Engineer: The target is the TnpV protein from Erysipelotrichaceae.

Target sequence: MCIMKMKKGADHMKIEYRQHGDVLLPNLTLKPENEVQPGKYGLMRRQFLKEHRNYLFQEYLMDQSLNQHLMEIEQTAQKRKTQLMNQLKTKDGITEQLKKEDPILWGQKMYQIEREIDEILKTELIYR

Starting minibinder: SEEEEKEFTELMNQLVKKFVKELKDSQGKSPEEREELKNKQLDTLRSLRKSGDKDKVKEELKQ

Folding the sequences together gives this model.
Amino acid sequence: MCIMKMKKGADHMKIEYRQHGDVLLPNLTLKPENEVQPGKYGLMRRQFLKEHRNYLFQEYLMDQSLNQHLMEIEQTAQKRKTQLMNQLKTKDGITEQLKKEDPILWGQKMYQIEREIDEILKTELIYR
Amino acid sequence: SEEEEKEFTELMNQLVKKFVKELKDSQGKSPEEREELKNKQLDTLRSLRKSGDKDKVKEELKQ
């Protein structure tokens, strides 16, 4: 029930295999025009699966659903990141006035928020 | 428990390593036979993942 059908525009034409190997390696990584690539969080998820949940990683490869899964993770992470950014800015008093009056402190607070958000997303979603 | 989940994960990782080797070693078979092997392996992995049954994973590893 493979990703071949779900990617009708690209799946039918490109994922059908050119036999990069006999195992689990569709020829996806070489076709950027027809493939939406995962961003930062999808790539983190890919690495986590490969290193710590290899049975699940291989299952996704076998049924050709890995890229779809990674893109779903990326989309979910980006939506959650937006929510967390708004919440943490409000909690920590990070405003446009702060940016204007003390850009160094603003930058430090923004950096900490970004790191905090990444850890939350890893725990909630990516390292599951 | 976390310890049981970790053990199950390690067993499943071992099993998939075995399955990947089996598929790799099947290069002399027809494409249809190799696809059938892959589908059987996939069904087995899905069933074991959903069950969480460590003893069944150990059984598959022995074969």
């Amino acid at each position: 029930m493979c990703i071949m059908k779900m990617k009708k525009g690209a799946d039918h034409m490109k994922i059908e295999y050119r036999q990069h190997g006999d195992v689990l390696l569709p020829n996806l990584t070489l076709k950027p025009e027809n493939e939406v690539q995962p961003g930062k969080y999808g790539l983190m998820r890919r690495q986590f699966l490969k290193e710590h949940r290899n049975y699940l990683f291989q299952e996704y490869l076998m049924d050709q659903s890995l890229n779809q899964h990674l893109m779903e993770i990326e989309q979910t992470a980006q939506k959650r990141k937006t929510q967390l950014m708004n919440q943490l800015k409000t909690k920590d008093g990070i405003t446009e006035q702060l940016k204007k009056e003390d850009p160094i402190l603003w930058g430090q607070k923004m950096y900490q928020i970004e790191r905090e958000i990444d850890e939350i997303l890893k725990t909630e979603l990516i390292y599951r | 428990s976390e310890e049981e989940e970790k053990e199950f994960t390690e067993l499943m990782n071992q099993l998939v390593k075995k399955f990947v080797k089996e598929l790799k070693d099947s290069q002399g078979k027809s494409p249809e036979e190799r696809e059938e092997l892959k589908n059987k392996q996939l069904d087995t992995l899905r069933s074991l993942r959903k069950s969480g049954d460590k003893d069944k994973v150990k059984e598959e590893l022995k074969q």

Analyst: All structures and binding outcomes here are computed, not measured.

Engineer: What happens to binding when the binder carries asparagine in place of Val16 and methionine in place of Lys38?

Analyst: Predicted binding deteriorates sharply, and the variant has no reliable placement. Val16 rests against the target's Tyr55 and Gln58, while Lys38 only grazes its Met62. Polar asparagine may suit that packing poorly, though either replacement could be responsible.

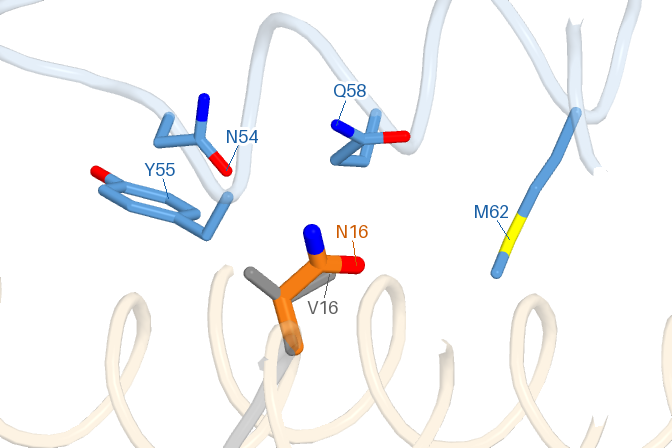
Asparagine in place of Val16, overlaid on the earlier pose, with the old side chain gray, the new orange, and target Asn54, Tyr55, Gln58 and Met62 blue. Only one of the repeated predictions is pictured each time, with dashes for its possible hydrogen bonds; the text counts only contacts that most of the models share.

Engineer: Could phenylalanine in place of both Val16 and Leu23 give the binder a tighter hold?

Analyst: No, a far looser predicted hold, with no convincing arrangement. Leu23 has no consistent target contact, so suspicion falls on position 16, where a large ring may crowd the target's Tyr55 and Gln58.

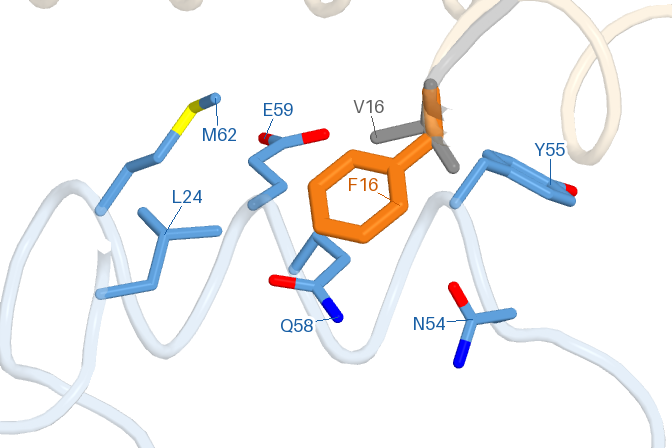
Phenylalanine in place of Val16, overlaid on the earlier pose near target Tyr55 and Gln58.

Engineer: Are glutamate in place of Thr9, aspartate in place of Asn13 and methionine in place of Leu45 harmful or helpful to the complex?

Analyst: Very harmful, by prediction, leaving the docking uncertain. The binder's Thr9 and Leu45 touch target Tyr55 and Met62 respectively, and its Asn13 hydrogen-bonds to the backbone of target Asn54 and Tyr55. Aspartate lacks asparagine's hydrogen-bond donor, which may be part of the cost.

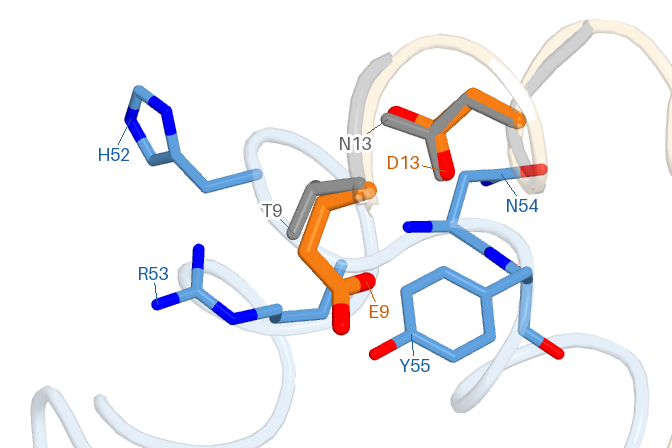
Aspartate in place of Asn13 and glutamate in place of Thr9, overlaid on the earlier pose near target His52 through Tyr55.

Engineer: What happens with isoleucine in place of Thr9 and histidine in place of Gln41?

Analyst: Predicted binding improves, and this becomes the working design. Ile9 keeps threonine's contact with target Tyr55 and also reaches Arg53, while His41 loses a faint contact with target Met62. The binder shifts, settling its Val20 against target Gln58 and its Lys38 against Met62. Isoleucine's extra nonpolar surface plausibly helps, but its effect is not isolated.

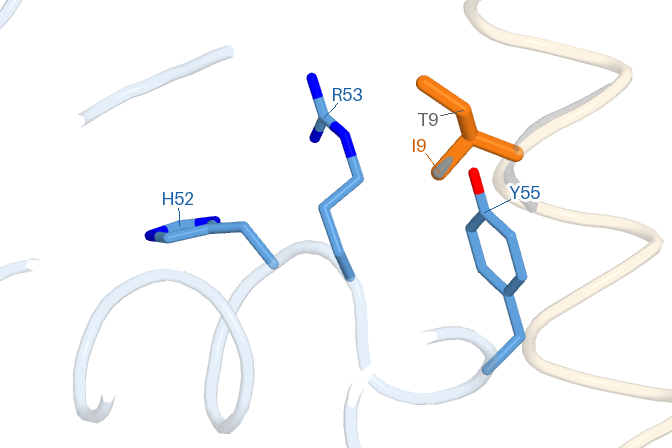
Isoleucine in place of Thr9 near target His52, Arg53 and Tyr55, with the old binder overlaid on the new pose.

Engineer: Could glutamate in place of Asn13, arginine in place of Lys38 and threonine in place of Arg49 tighten the hold?

Analyst: No, the expected hold is much looser, and no dependable complex emerges. All the old residues engage the target: Asn13 bonds to its backbone, Lys38 touches its Met62, and Arg49 lies against its Tyr55 while forming a salt bridge with its Glu59. Short, uncharged threonine cannot supply that bridge, though the blame may be shared.

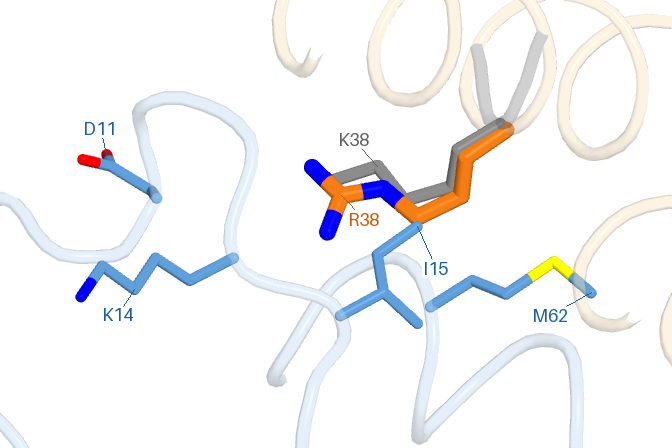
Arginine in place of Lys38, overlaid on the earlier pose near target Asp11, Lys14, Ile15 and Met62.

Engineer: Are methionine in place of Leu45 and lysine in place of Arg49 harmful or helpful?

Analyst: Strongly harmful in the prediction. Met45 still meets target Met62, and Lys49 keeps the contacts with target Tyr55 and Glu59. However, the binder moves, and its Arg46 stops packing against Glu59. Side-chain shape may matter here even when charge and hydrophobicity are preserved.

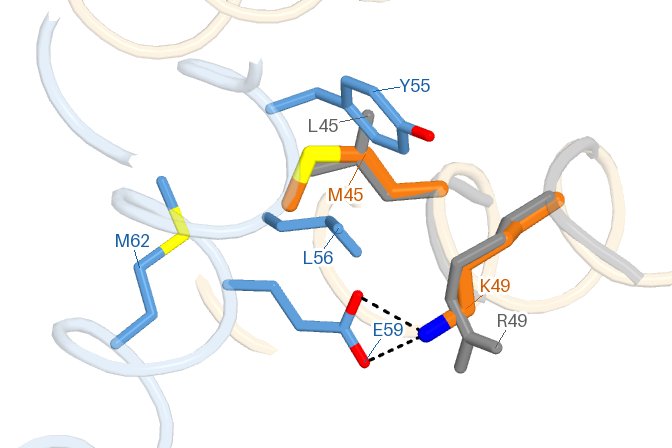
Lysine in place of Arg49 and methionine in place of Leu45 near target Tyr55, Glu59 and Met62, with the old binder overlaid on the new pose.

Engineer: What happens with leucine in place of Met12, glutamate in place of Pro31 and tyrosine in place of Arg49?

Analyst: Computed binding falls steeply, with no trustworthy placement. Pro31 has no regular target contact, but Met12 and Arg49 both lean on target Tyr55. Branched leucine may fit that ring differently, and tyrosine lacks the charge to pair with target Glu59.

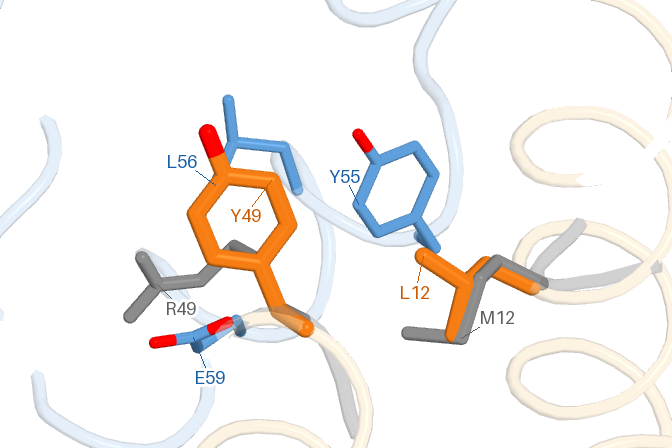
Tyrosine in place of Arg49 and leucine in place of Met12, overlaid on the earlier pose near target Tyr55, Leu56 and Glu59.

Engineer: Could leucine in place of Val20, tyrosine in place of Leu23 and phenylalanine in place of Arg46 strengthen the hold?

Analyst: No, the modelled hold is far weaker and its geometry unresolved. Val20 sits against target Gln58, and Leu23 skims target Met62, so larger residues may crowd them. Phenylalanine also cannot replace Arg46's salt bridges to the target's Glu59 and Asp63.

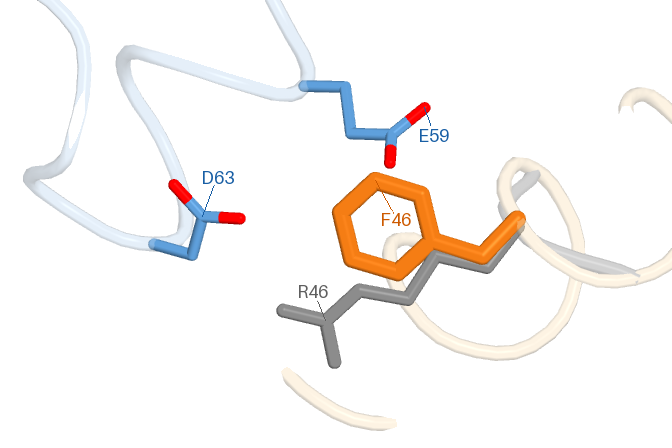
Phenylalanine in place of Arg46, overlaid on the earlier pose near target Glu59 and Asp63.

Engineer: Do alanine in place of Met12 and aspartate in place of Pro31 harm or help?

Analyst: They are predicted to harm it greatly. Position 31 stays out of contact and Ala12 still touches target Tyr55, but the binder shifts and its Arg49 leaves that ring. Methionine's length may help support the packing around the tyrosine.

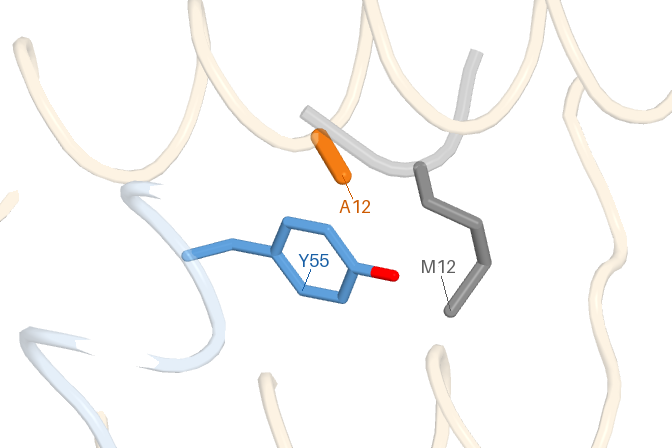
Alanine in place of Met12 beside target Tyr55.

Engineer: What happens with valine in place of Glu32, arginine in place of Glu35 and alanine in place of Leu42?

Analyst: Binding is expected to deteriorate badly, and the binder's position becomes unclear. Of these residues, only Leu42 consistently meets the target, spanning its Glu59, Met62 and Asp63. Alanine probably leaves a gap against that helix.

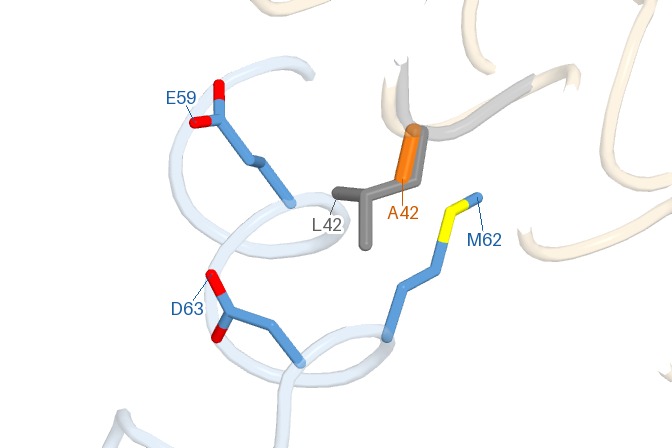
Alanine in place of Leu42, overlaid on the earlier pose near target Glu59, Met62 and Asp63.

Engineer: Could glutamate in place of Pro31 and valine in place of Arg46 give a tighter hold?

Analyst: No, a much looser one is predicted, without a credible docking. Valine cannot pair with the target's acidic Glu59 and Asp63 as Arg46 does. That seems a likelier cause than replacing Pro31, which lies outside the interface.

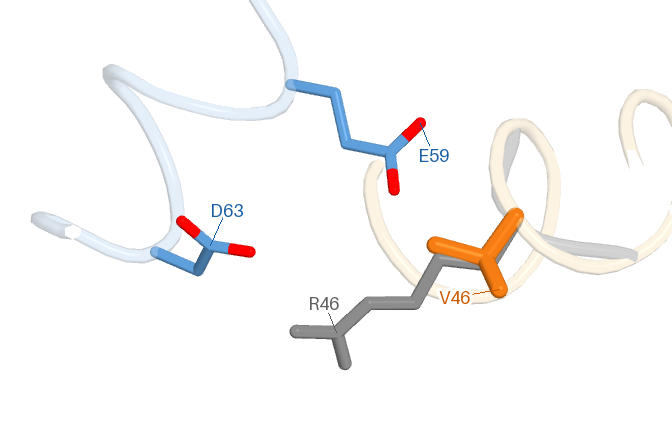
Valine in place of Arg46, overlaid on the earlier pose near target Glu59 and Asp63.

Engineer: Are phenylalanine in place of Ile9, asparagine in place of Glu35 and aspartate in place of Glu36 harmful or helpful?

Analyst: Very harmful, as modelled. Phe9 touches target Arg53 and Tyr55 just as isoleucine does, and binder positions 35 and 36 remain unengaged. The contacts do not explain this loss.

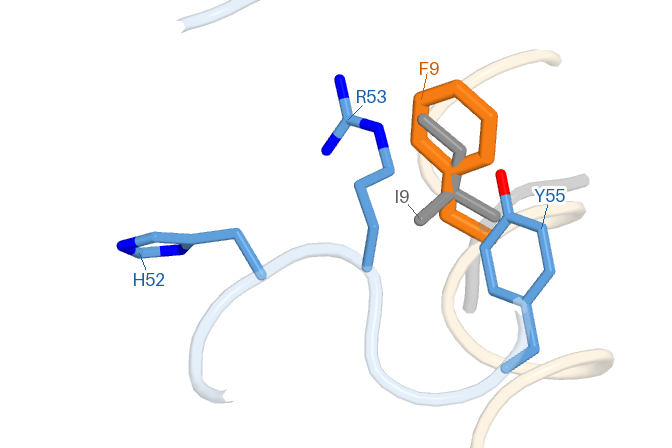
Phenylalanine in place of Ile9 near target His52, Arg53 and Tyr55.

Engineer: What happens with phenylalanine in place of Asn13 and serine in place of Lys38?

Analyst: Predicted binding worsens greatly, with no well-defined complex. Phenylalanine's side chain cannot make Asn13's hydrogen bonds to the target backbone, and serine may be too short to reach target Met62 as Lys38 does.

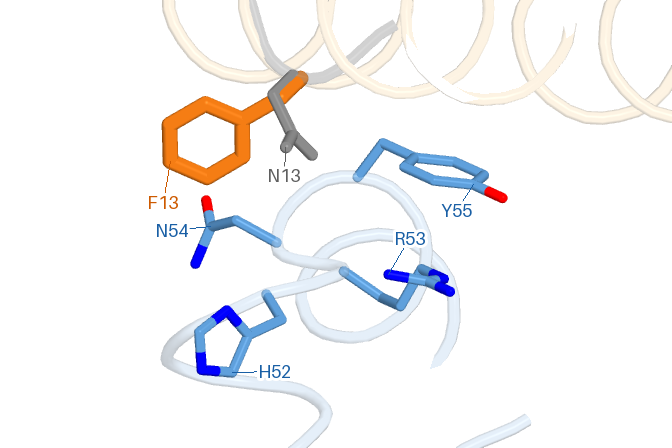
Phenylalanine in place of Asn13, overlaid on the earlier pose near target His52 through Tyr55.

Engineer: Could alanine in place of Ser26 and lysine in place of Arg46 tighten the hold?

Analyst: No, the predicted hold stays similar, so the working design is unchanged. Position 26 makes no lasting target contact either way. Lys46 still rests on target Glu59 and bridges to Asp63, although the Glu59 salt bridge is gone. This suggests that a long, positive side chain meets the main need here.

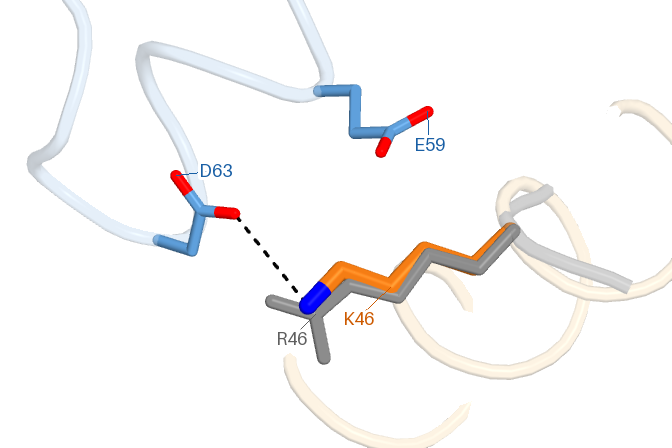
Lysine in place of Arg46 beside target Glu59 and Asp63.

Engineer: Are isoleucine in place of Met12 and alanine in place of Val20 harmful or helpful?

Analyst: Severely harmful in the computed result, which gives no secure placement. Isoleucine may fit target Tyr55 less well than flexible methionine, and alanine offers target Gln58 less surface than valine. Their effects cannot be separated.

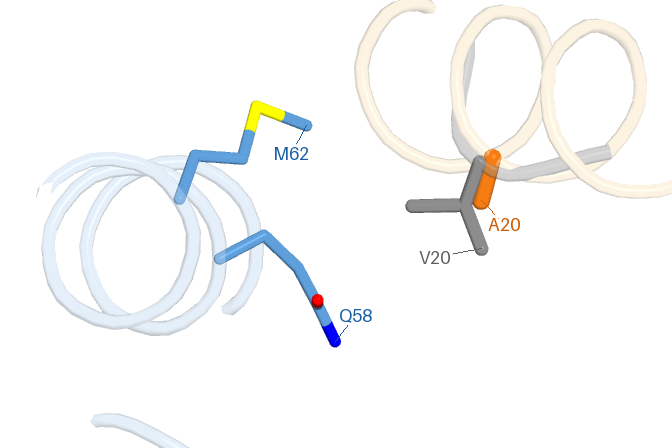
Alanine in place of Val20, overlaid on the earlier pose near target Gln58 and Met62.

Engineer: What happens with alanine in place of Val16, glutamine in place of His41 and alanine in place of Asp43?

Analyst: Predicted binding improves, making this the working design. Ala16 retains the contacts with target Tyr55 and Gln58, and the restored Gln41 lies against target Met62, unlike histidine. The binder's Asn13 now also nestles against target Asn54 and bonds to the backbone of His52. A smaller residue 16 may allow closer seating. Position 43 stays out of contact, though removing its negative charge could suit this acidic target helix. No single replacement can take the credit.

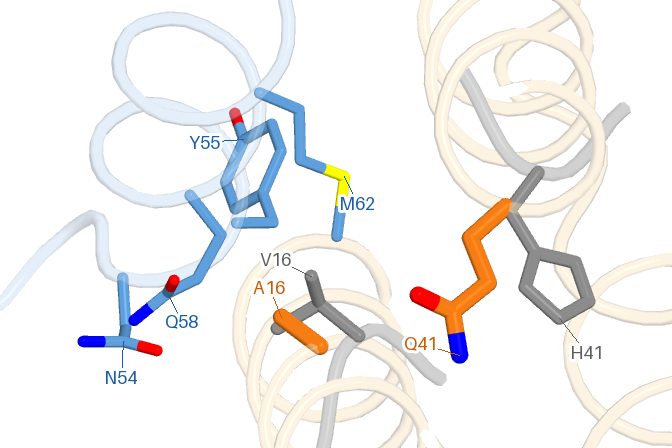
Alanine in place of Val16 and glutamine in place of His41 near target Asn54, Tyr55, Gln58 and Met62.

Engineer: Could glutamate in place of Asn13 and glutamine in place of Lys17 give a firmer hold?

Analyst: No, the expected hold is far looser, and the arrangement is uncertain. Lys17 only brushes target Asn54, whereas Asn13 bonds to the backbone of target His52, Asn54 and Tyr55. Glutamate, longer and lacking a donor, probably disrupts those bonds.

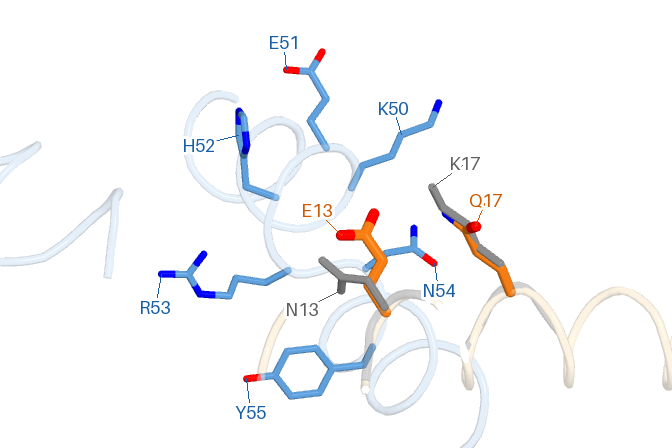
Glutamate in place of Asn13 and glutamine in place of Lys17, overlaid on the earlier pose near target Lys50 through Tyr55.

Engineer: Are glutamate in place of Ile9 and arginine in place of Asn13 harmful or helpful?

Analyst: Very harmful, by prediction, with no reliable docking. Glutamate puts a charge where Ile9 offers nonpolar surface to target Arg53 and Tyr55. Arginine can donate hydrogen bonds, but may be too long for asparagine's site.

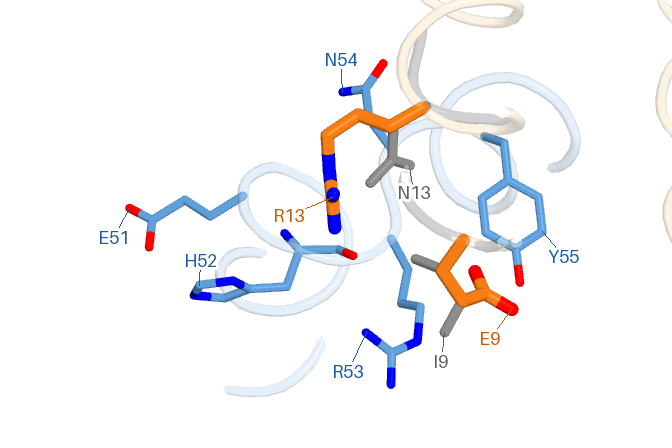
Arginine in place of Asn13 and glutamate in place of Ile9, overlaid on the earlier pose near target Glu51 through Tyr55.

Engineer: Which design comes out best overall?

Analyst: The working design, which differs from the start by Ile9, Ala16 and Ala43. Its predicted binding is far better than the starting binder's, and its interface is modelled with confidence.

Final sequence: SEEEEKEFIELMNQLAKKFVKELKDSQGKSPEEREELKNKQLATLRSLRKSGDKDKVKEELKQ

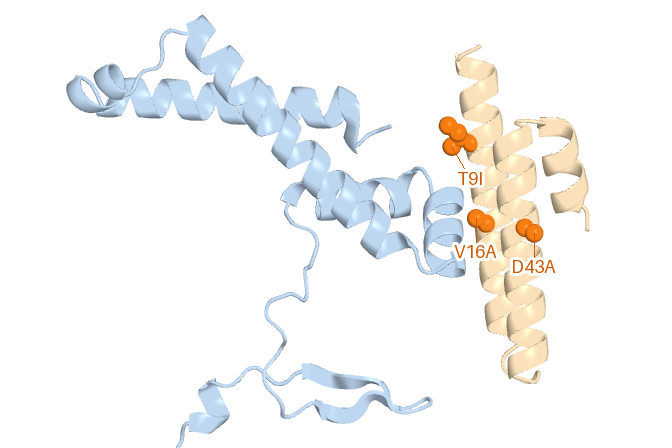
The whole final complex, with the target pale blue, the binder pale orange and side chains that differ from the start as orange spheres.

Engineer: What does this target want from a binder?

Analyst: On the binder's first helix, the predictions favor nonpolar packing around target Tyr55 and Gln58: isoleucine at 9, methionine at 12, a small residue at 16 and valine at 20. Among them, Asn13 supplies a short amide for bonding to the target backbone.

On the second helix, they favor Leu42 and Leu45 against target Met62, supported by the binder's Lys38 and Gln41. The target's Glu59 and Asp63 call for positive partners, with arginine or lysine at binder position 46 and preferably arginine at 49.

They disfavor variants that replace the binder's Asn13 or Met12, remove the charge at 46 or 49, shrink Leu42, or put aromatic or strongly polar residues at 9 or 16. Since every variant combines replacements, each of these single-position preferences remains an inference.